Sequence changes in a minibinder against an NTF2 family protein

The target, a nuclear transport factor 2 (NTF2) family protein from the TACK group: MEQSIKSSSEPAMKYFDHWSKKEYQASAKYLAENLSFKGPIDTFNNSKDYLQAISRLAPIVVEVRKKKTFVDENDACFVYDLVTSTSAGTVPCAEWIHSEQGKVKSIQVFFDARPFAAMFAHK

The starting binder, 86 residues long: GEEERERFRRRLFERGEEYARRAKRSGRDNFFVRLALEAADPSSPGSEEAASEFYPIMAGNLRLEGKEPEKLSDEELDRFLKDFFQ

Co-folded model of the target and the binder:
């Protein structure tokens, strides 16, 4: 069982596929309840808050344009463009997903947040 | 029409700012809170960009709930915003 890398990273692959299609309820079953999410703007420490946040962005997301996926035993990294209908435009992203015991345990997303920094820089 | 849309937009930004400030005071300083506050601050260099994102996010979430933003009562708007920013 553990010798199959696809088997160990299957939760990440299933989660990402559902998420990219805006199938948030279906994606939720692959996330650990105590999920750790870290991004350049926000962090979340449970899957409920994370799923609520990403589902609330749905109206401005046009497409998740997949580019490349790298898979290791318990880790996957997805390189993609987040295409939005707003002045934020298309946001190139890399997303590292770590799985344990059949669930996604942590997600860290990387993107250039400087376009958003002006929005928040003078607080 | 156009007047109803503009009236909804003004109320959304005004009331959204109020609920976002409450959320921030209670320790909830996330992307949506910052977006609402930035959109409501015309002196901020990011205000126009924030408004261009805040409006379609909120209107879109209302439509996903089966509600028509331009016909929303004051009570319905407040209930939506309270839930959104909790």

The site included a helical stretch of the target from Ala53 to Ile60 and another carrying Met119 and Phe120, bordered by loops containing Ile41, Asp42, Thr86 and Ser87. The binder met this largely nonpolar surface with its second, third and fourth helices. All structures and outcomes here were computed, not measured, with each mutation's effect inferred from the predicted interface. Each round modified the best design so far, called the template.

Round 1 made F31L/R34Y/I57P. On binder helix 2, Phe31 had rested against target Ile41, Leu57 and Phe120, its backbone hydrogen-bonded to Asp42. Binder Arg34 had also touched target Phe120, and Ile57, on helix 3, had met target Ile60. Once these mutations were introduced, the design became a much weaker binder in the prediction, with no reliable placement on the target. Proline may have disrupted helix 3, but its effect was not isolated.

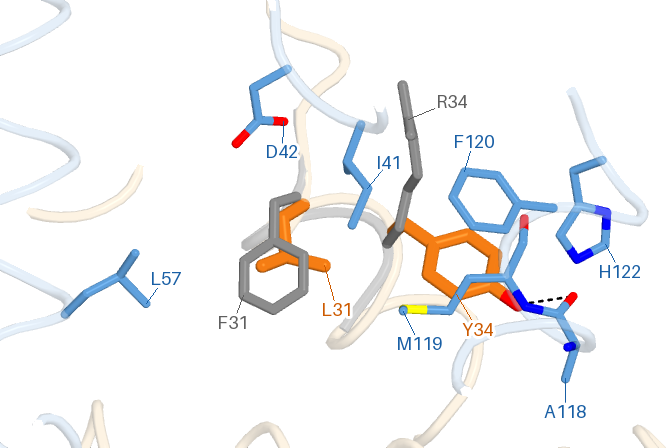
F31L and R34Y, with old side chains in gray, new ones in orange, and target residues including Ile41, Leu57 and Phe120 in blue. Throughout, dashed lines are the polar contacts of just the one model drawn; only those that persist from model to model count as bonds in the text.

Round 2 made L35M on helix 2, where the leucine had lain against target Met119. Under this mutation, predicted affinity hardly moved, and the starting design remained the template. Methionine kept the same contact, probably because it is similarly sized and also nonpolar.

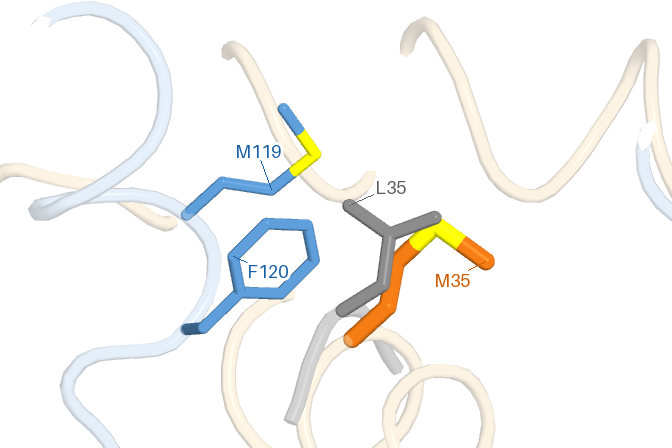
L35M beside target Met119 and Phe120.

Round 3 made R21E/S44L/E53A. Binder Arg21, on helix 1, had made no lasting contact, the loop residue Ser44 had grazed target Met119, and Glu53, on helix 3, had leaned on target Thr86. In a word, predicted binding was better, and this variant became the template. Binder Ala53 touched both Thr86 and Met119, and the unchanged binder Pro45 now reached target Ala121. Neither Glu21 nor Leu44 held a steady contact. Removing a charge beside Met119 plausibly helped, though no single mutation could be credited.

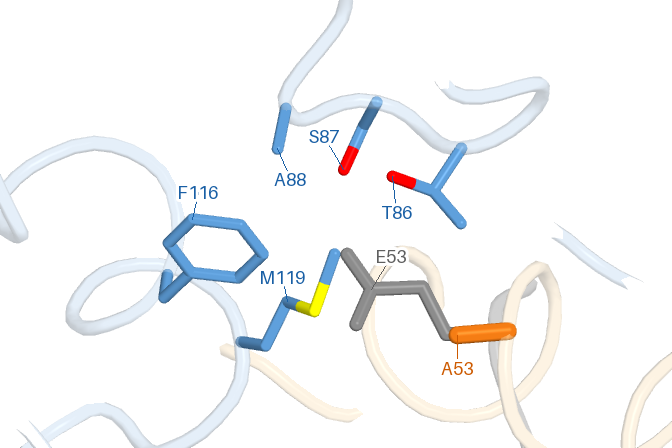
E53A with target Thr86, Ser87, Phe116 and Met119.

Round 4 made F31M/A50K/F84V. Binder Phe31 had sat among target Ile41, Leu57 and Phe120, while Ala50, on helix 3, had brushed target Met119. Phe84, on helix 4, had lain against target Arg56 and hydrogen-bonded to it through its own backbone. For this variant, binding was expected to be far weaker than the template's. No dependable bound arrangement emerged, and it was dropped. Losing the aromatic rings or placing lysine beside a nonpolar patch could each have been responsible.

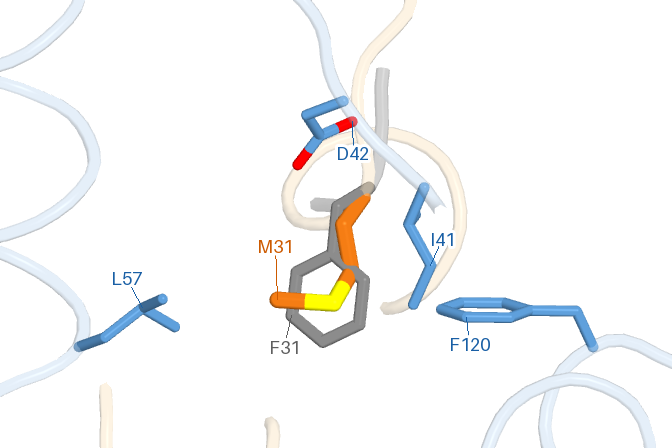
F31M with target Ile41, Asp42, Leu57 and Phe120.

Round 5 made P45K/A50V. The binder's loop proline had touched target Ala121, and Ala50 had only skimmed target Met119. The prediction flagged a possible large loss of affinity, so the template stood. The binder's position was too uncertain to assign contacts. Proline may have held the loop in shape, or the branched valine may have fitted poorly where alanine had been.

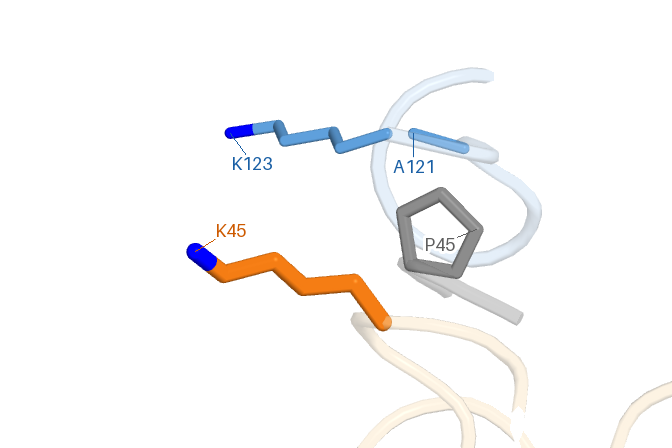
P45K near target Ala121 and Lys123.

Round 6 made E38V/N61R. Glu38, on binder helix 2, had contacted target Met119 and Phe120. Asn61, on helix 3, had rested on target Arg56 and hydrogen-bonded to its backbone. Set against the template, the variant's modelled binding was far inferior, and it was discarded. Val38 retained only Met119, Arg61 found no stable partner, and binder Pro45 left target Ala121, although binder Ser52 gained hydrogen bonds to target Ser87. A likely cost was losing the short asparagine amide, whose reach suited the target backbone, but the valine may have contributed.

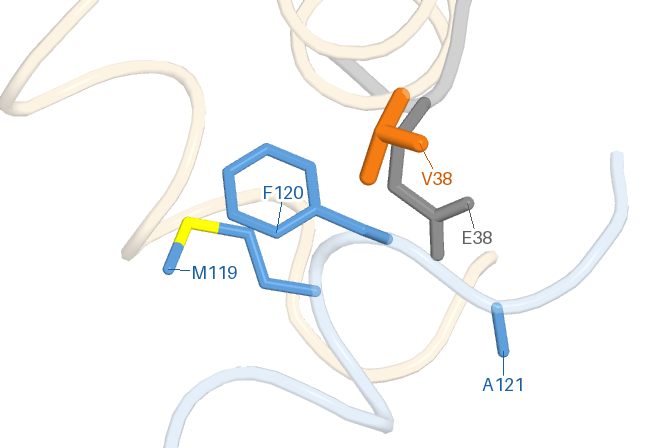
E38V with target Met119, Phe120 and Ala121.

Round 7 made F84H, replacing the binder ring that had lain along target Arg56. With histidine introduced, the design became a weaker predicted binder and was not kept. The backbone hydrogen bond survived, and binder Ser52 gained one to the backbone of target Ser87, but position 84 no longer packed against Arg56. The smaller, more polar ring probably covered the arginine less well.

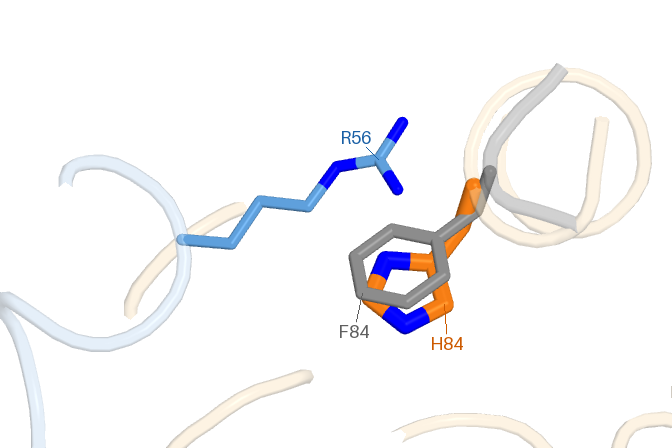
F84H beside target Arg56.

Round 8 made R34D/L35K. In the template, binder Arg34 had formed a salt bridge with target Asp42 and touched Phe120, while binder Leu35 had covered target Met119 and Phe120. Under this pair, computed affinity moved sharply downward, and the template was retained. Asp34 traded its old contacts for a salt bridge with target Lys123, Lys35 kept the leucine's neighbours, and binder Pro45 lost target Ala121. Burying a charge against nonpolar residues may have been costly, as may bringing an acid near Asp42.

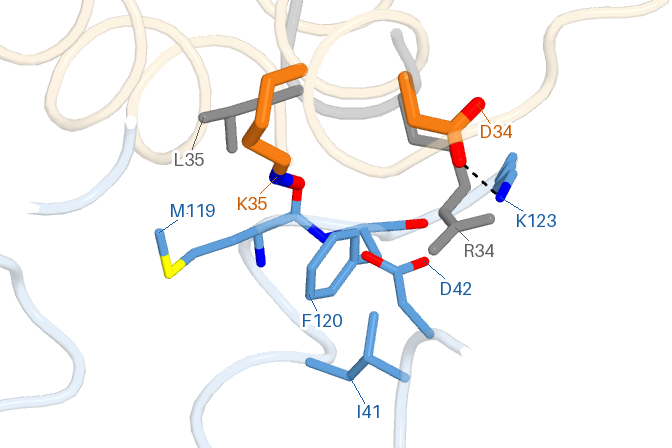
R34D/L35K with target Asp42, Met119, Phe120 and Lys123.

Round 9 made F31R/E38D/D83E. Binder Phe31 had occupied the target's Ile41, Leu57 and Phe120 cluster, Glu38 had met target Met119 and Phe120, and Asp83, on helix 4, had scarcely reached target Arg56. The one-word summary of predicted binding was worse, and nothing was carried forward. Arg31 kept the cluster and formed a salt bridge with target Asp42. Asp38 left Met119 but hydrogen-bonded to target Ala121 and His122. Binder Arg34 and Glu49 gained contacts with target His122 and Ala118, respectively, while Pro45 lost its own. The new polar bonds perhaps failed to repay the cost of taking charged groups out of water.

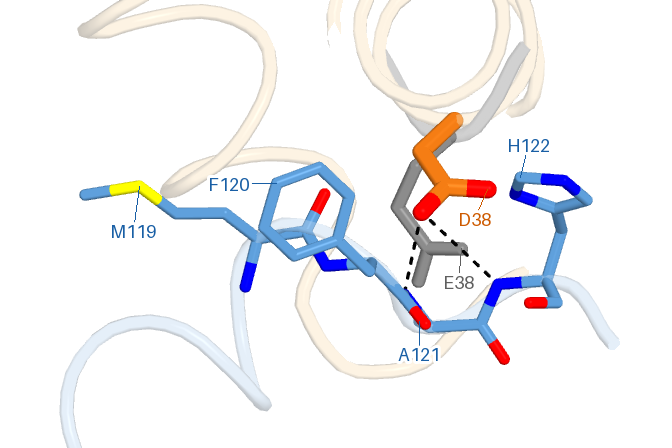
E38D with target Met119, Phe120, Ala121 and His122.

Round 10 made E38D/G46T/F84Y. Binder Glu38 had touched target Met119 and Phe120, Gly46, on helix 3, had lightly met target Ala118, Met119 and Ala121, and Phe84 had engaged target Arg56. This variant was expected to bind much more weakly than the template and was set aside. Asp38 kept Phe120 and bonded to the Ala121 backbone, Thr46 pressed against Ala118, Met119 and Phe120, and Tyr84 preserved the Arg56 contacts. However, binder Pro45 lost its packing with Ala121, and binder Asn61 with Arg56. Added bulk at position 46 or 84 may have displaced them.

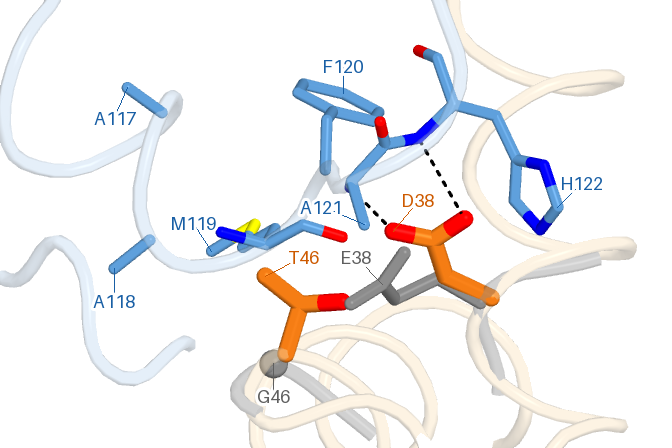
E38D and G46T along target residues Ala117 to His122.

Round 11 made F31W/I57T. Binder Phe31 had contacted target Ile41, Asp42, Leu57 and Phe120, and binder Ile57 had rested on target Ile60. The pair was flagged for a possible steep fall in predicted affinity and was not adopted. Trp31 reached target Phe116 but lost Leu57 and the backbone bond to Asp42. Thr57 only grazed target Arg56, Pro59 and Ile60, while binder Ser52 bonded to the backbone of target Ser87. Tryptophan may have been too large to sit as phenylalanine had, and threonine too small and polar for Ile60.

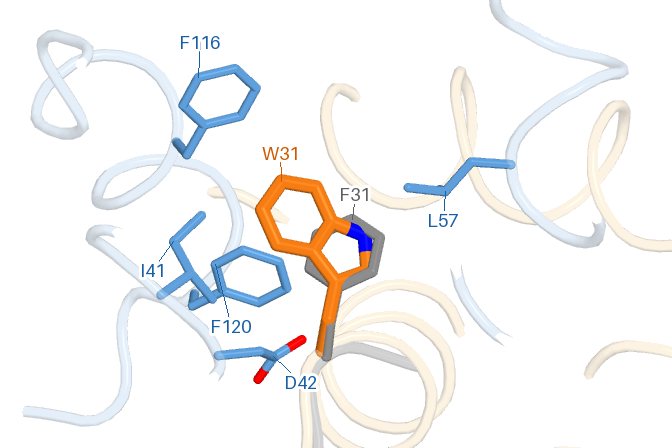
F31W among target Ile41, Asp42, Leu57, Phe116 and Phe120.

Round 12 made L64M on helix 3, where the template's leucine had just brushed target Pro59. Compared with the template, the variant was essentially indistinguishable in modelled binding, so leucine stayed. Methionine made fuller contact with Pro59, suggesting that extra packing at this spot was worth little.

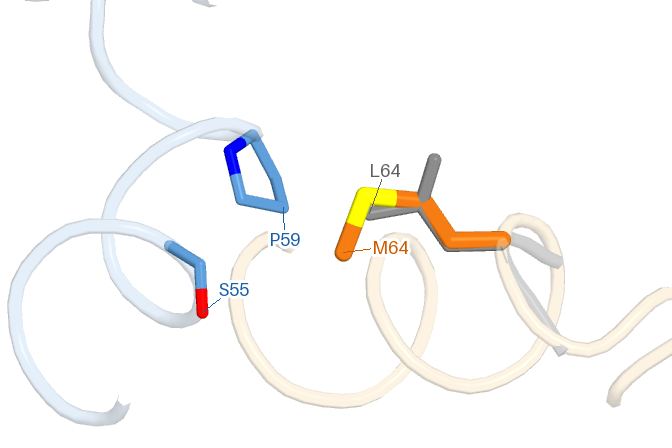
L64M near target Ser55 and Pro59.

Round 13 made F84Y alone, at the phenylalanine that had covered target Arg56. Once the hydroxyl was added, the design was predicted to be a far weaker binder, and the template held. Tyr84 kept both its packing and its backbone bond, but binder Asn61 again stopped packing against Arg56. The hydroxyl may have disturbed the fit around the arginine, although so small a contact change did not fully explain the loss. This mutation could have sufficed for the result in round 10.

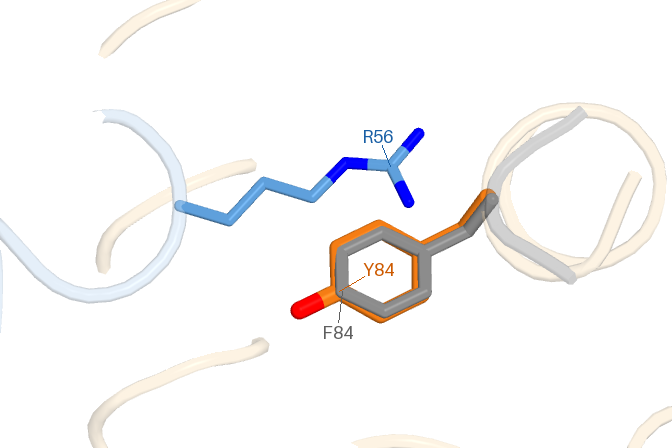
F84Y beside target Arg56.

Round 14 made I57D, at the binder isoleucine that had leaned on target Ile60. Under I57D, predicted affinity moved downward, and isoleucine was kept. Aspartate still touched Ile60, so the likely problem was chemical: a carboxylate gives up water there and receives no polar partner from isoleucine.

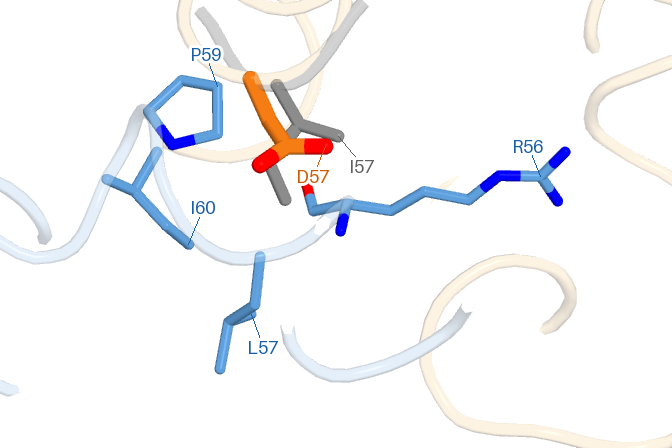
I57D with target Arg56, Leu57, Pro59 and Ile60.

Round 15 made E38A, where the glutamate had lain against target Met119 and Phe120. Summed up in a word, modelled binding was better, and the mutation entered the template. Ala38 touched only Phe120. Removing a charge from a nonpolar surface probably outweighed the lost contact, and alanine also favors helices. Valine and aspartate suit helices less well, though both had been tried here only alongside other mutations.

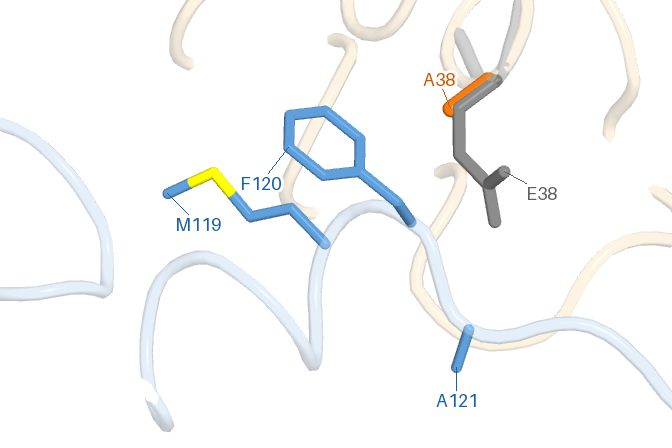
E38A with target Met119, Phe120 and Ala121.

Round 16 made E49A/Y55E on helix 3. Glu49 had rested on target Ser87, while Tyr55 had made no consistent target contact. Binding was expected to be stronger than the template's, and both mutations were carried forward. Ala49 only skimmed target Ser87 and Met119, and Glu55 stayed off the interface. Elsewhere, binder Phe31 gained target Phe116 and binder Leu44 gained target His122. Trimming the glutamate may have let the binder settle more snugly, but an indirect effect of Glu55 could not be excluded.

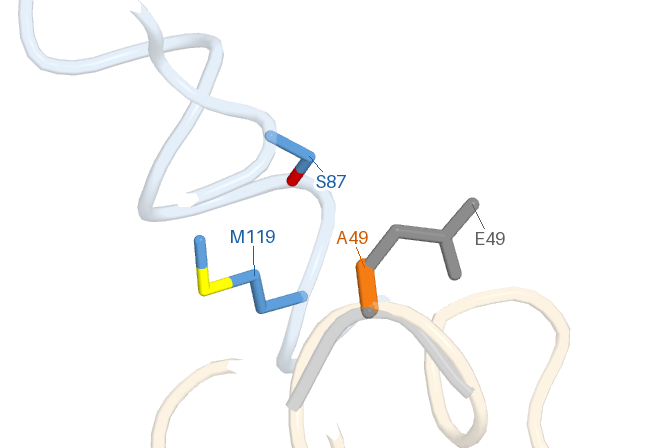
E49A near target Ser87 and Met119.

Round 17 made F32Y/P56R/D83G. Phe32, on binder helix 2, had nestled against target Ala53, Arg56 and Leu57. Binder Pro56, on helix 3, had met target Ile60, and Asp83 had grazed target Arg56. The prediction flagged a possible major loss of affinity, and the template was unchanged. No trustworthy complex was obtained, leaving the cause open. A buried hydroxyl, a bulky charge beside Ile60 and a helix-loosening glycine were all candidates.

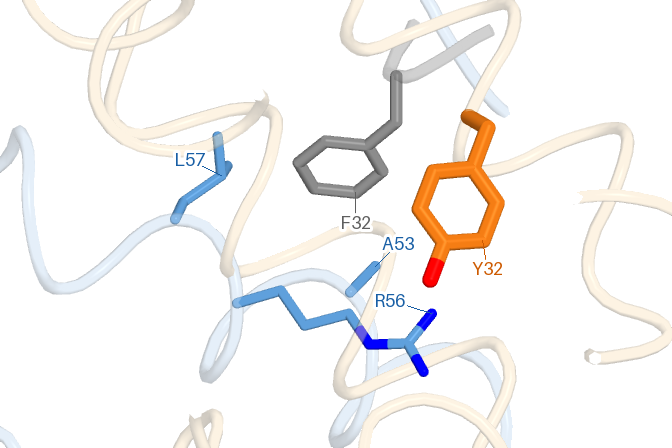
F32Y, laid onto the template's pose, with target Ala53, Arg56 and Leu57.

The best design carried R21E/E38A/S44L/E49A/E53A/Y55E. Its interface was modelled with confidence, and it was predicted to bind far better than the starting design.

Its sequence: GEEERERFRRRLFERGEEYAERAKRSGRDNFFVRLALAAADPSLPGSEAAASAFEPIMAGNLRLEGKEPEKLSDEELDRFLKDFFQ

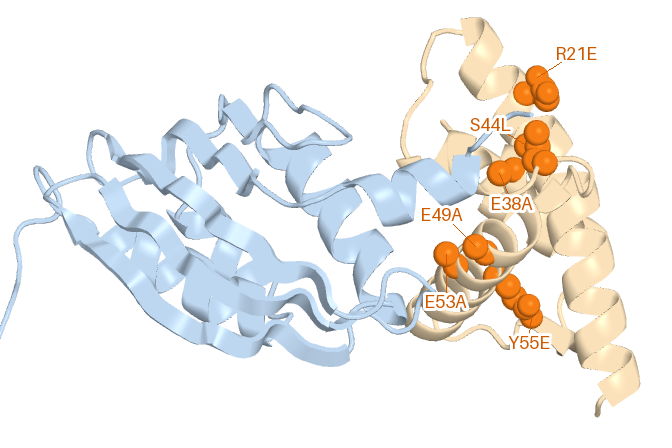
The whole final complex, with the target in pale blue, the binder in pale orange and side chains that differ from the start as orange spheres.

The predictions favored a binder that met this target with close-fitting nonpolar side chains. Binder Phe31 and Phe32 covered the patch around target Leu57, while Pro56 and Ile57 covered target Ile60. Leucine or methionine served at binder position 35 against target Met119, with Arg34 lying on target Phe120. Target Arg56 was best held by binder Asn61 and Phe84, and the binder's Leu44 and Pro45 loop reached target Ala121 and His122. Single mutations supported the preferences at positions 35, 38, 57 and 84, whereas the others rested on contacts and combined changes.

Near target Thr86, Ser87, Met119 and Phe120, the favored designs had alanine in place of glutamate at binder positions 38, 49 and 53, and kept Gly46 and Ala50 small. The predictions argued against histidine or tyrosine at 84 and aspartate at 57, and less directly against charges at 31, 35, 50 and 56. Variants that added hydrogen bonds or salt bridges while disturbing the existing packing were predicted to bind more weakly.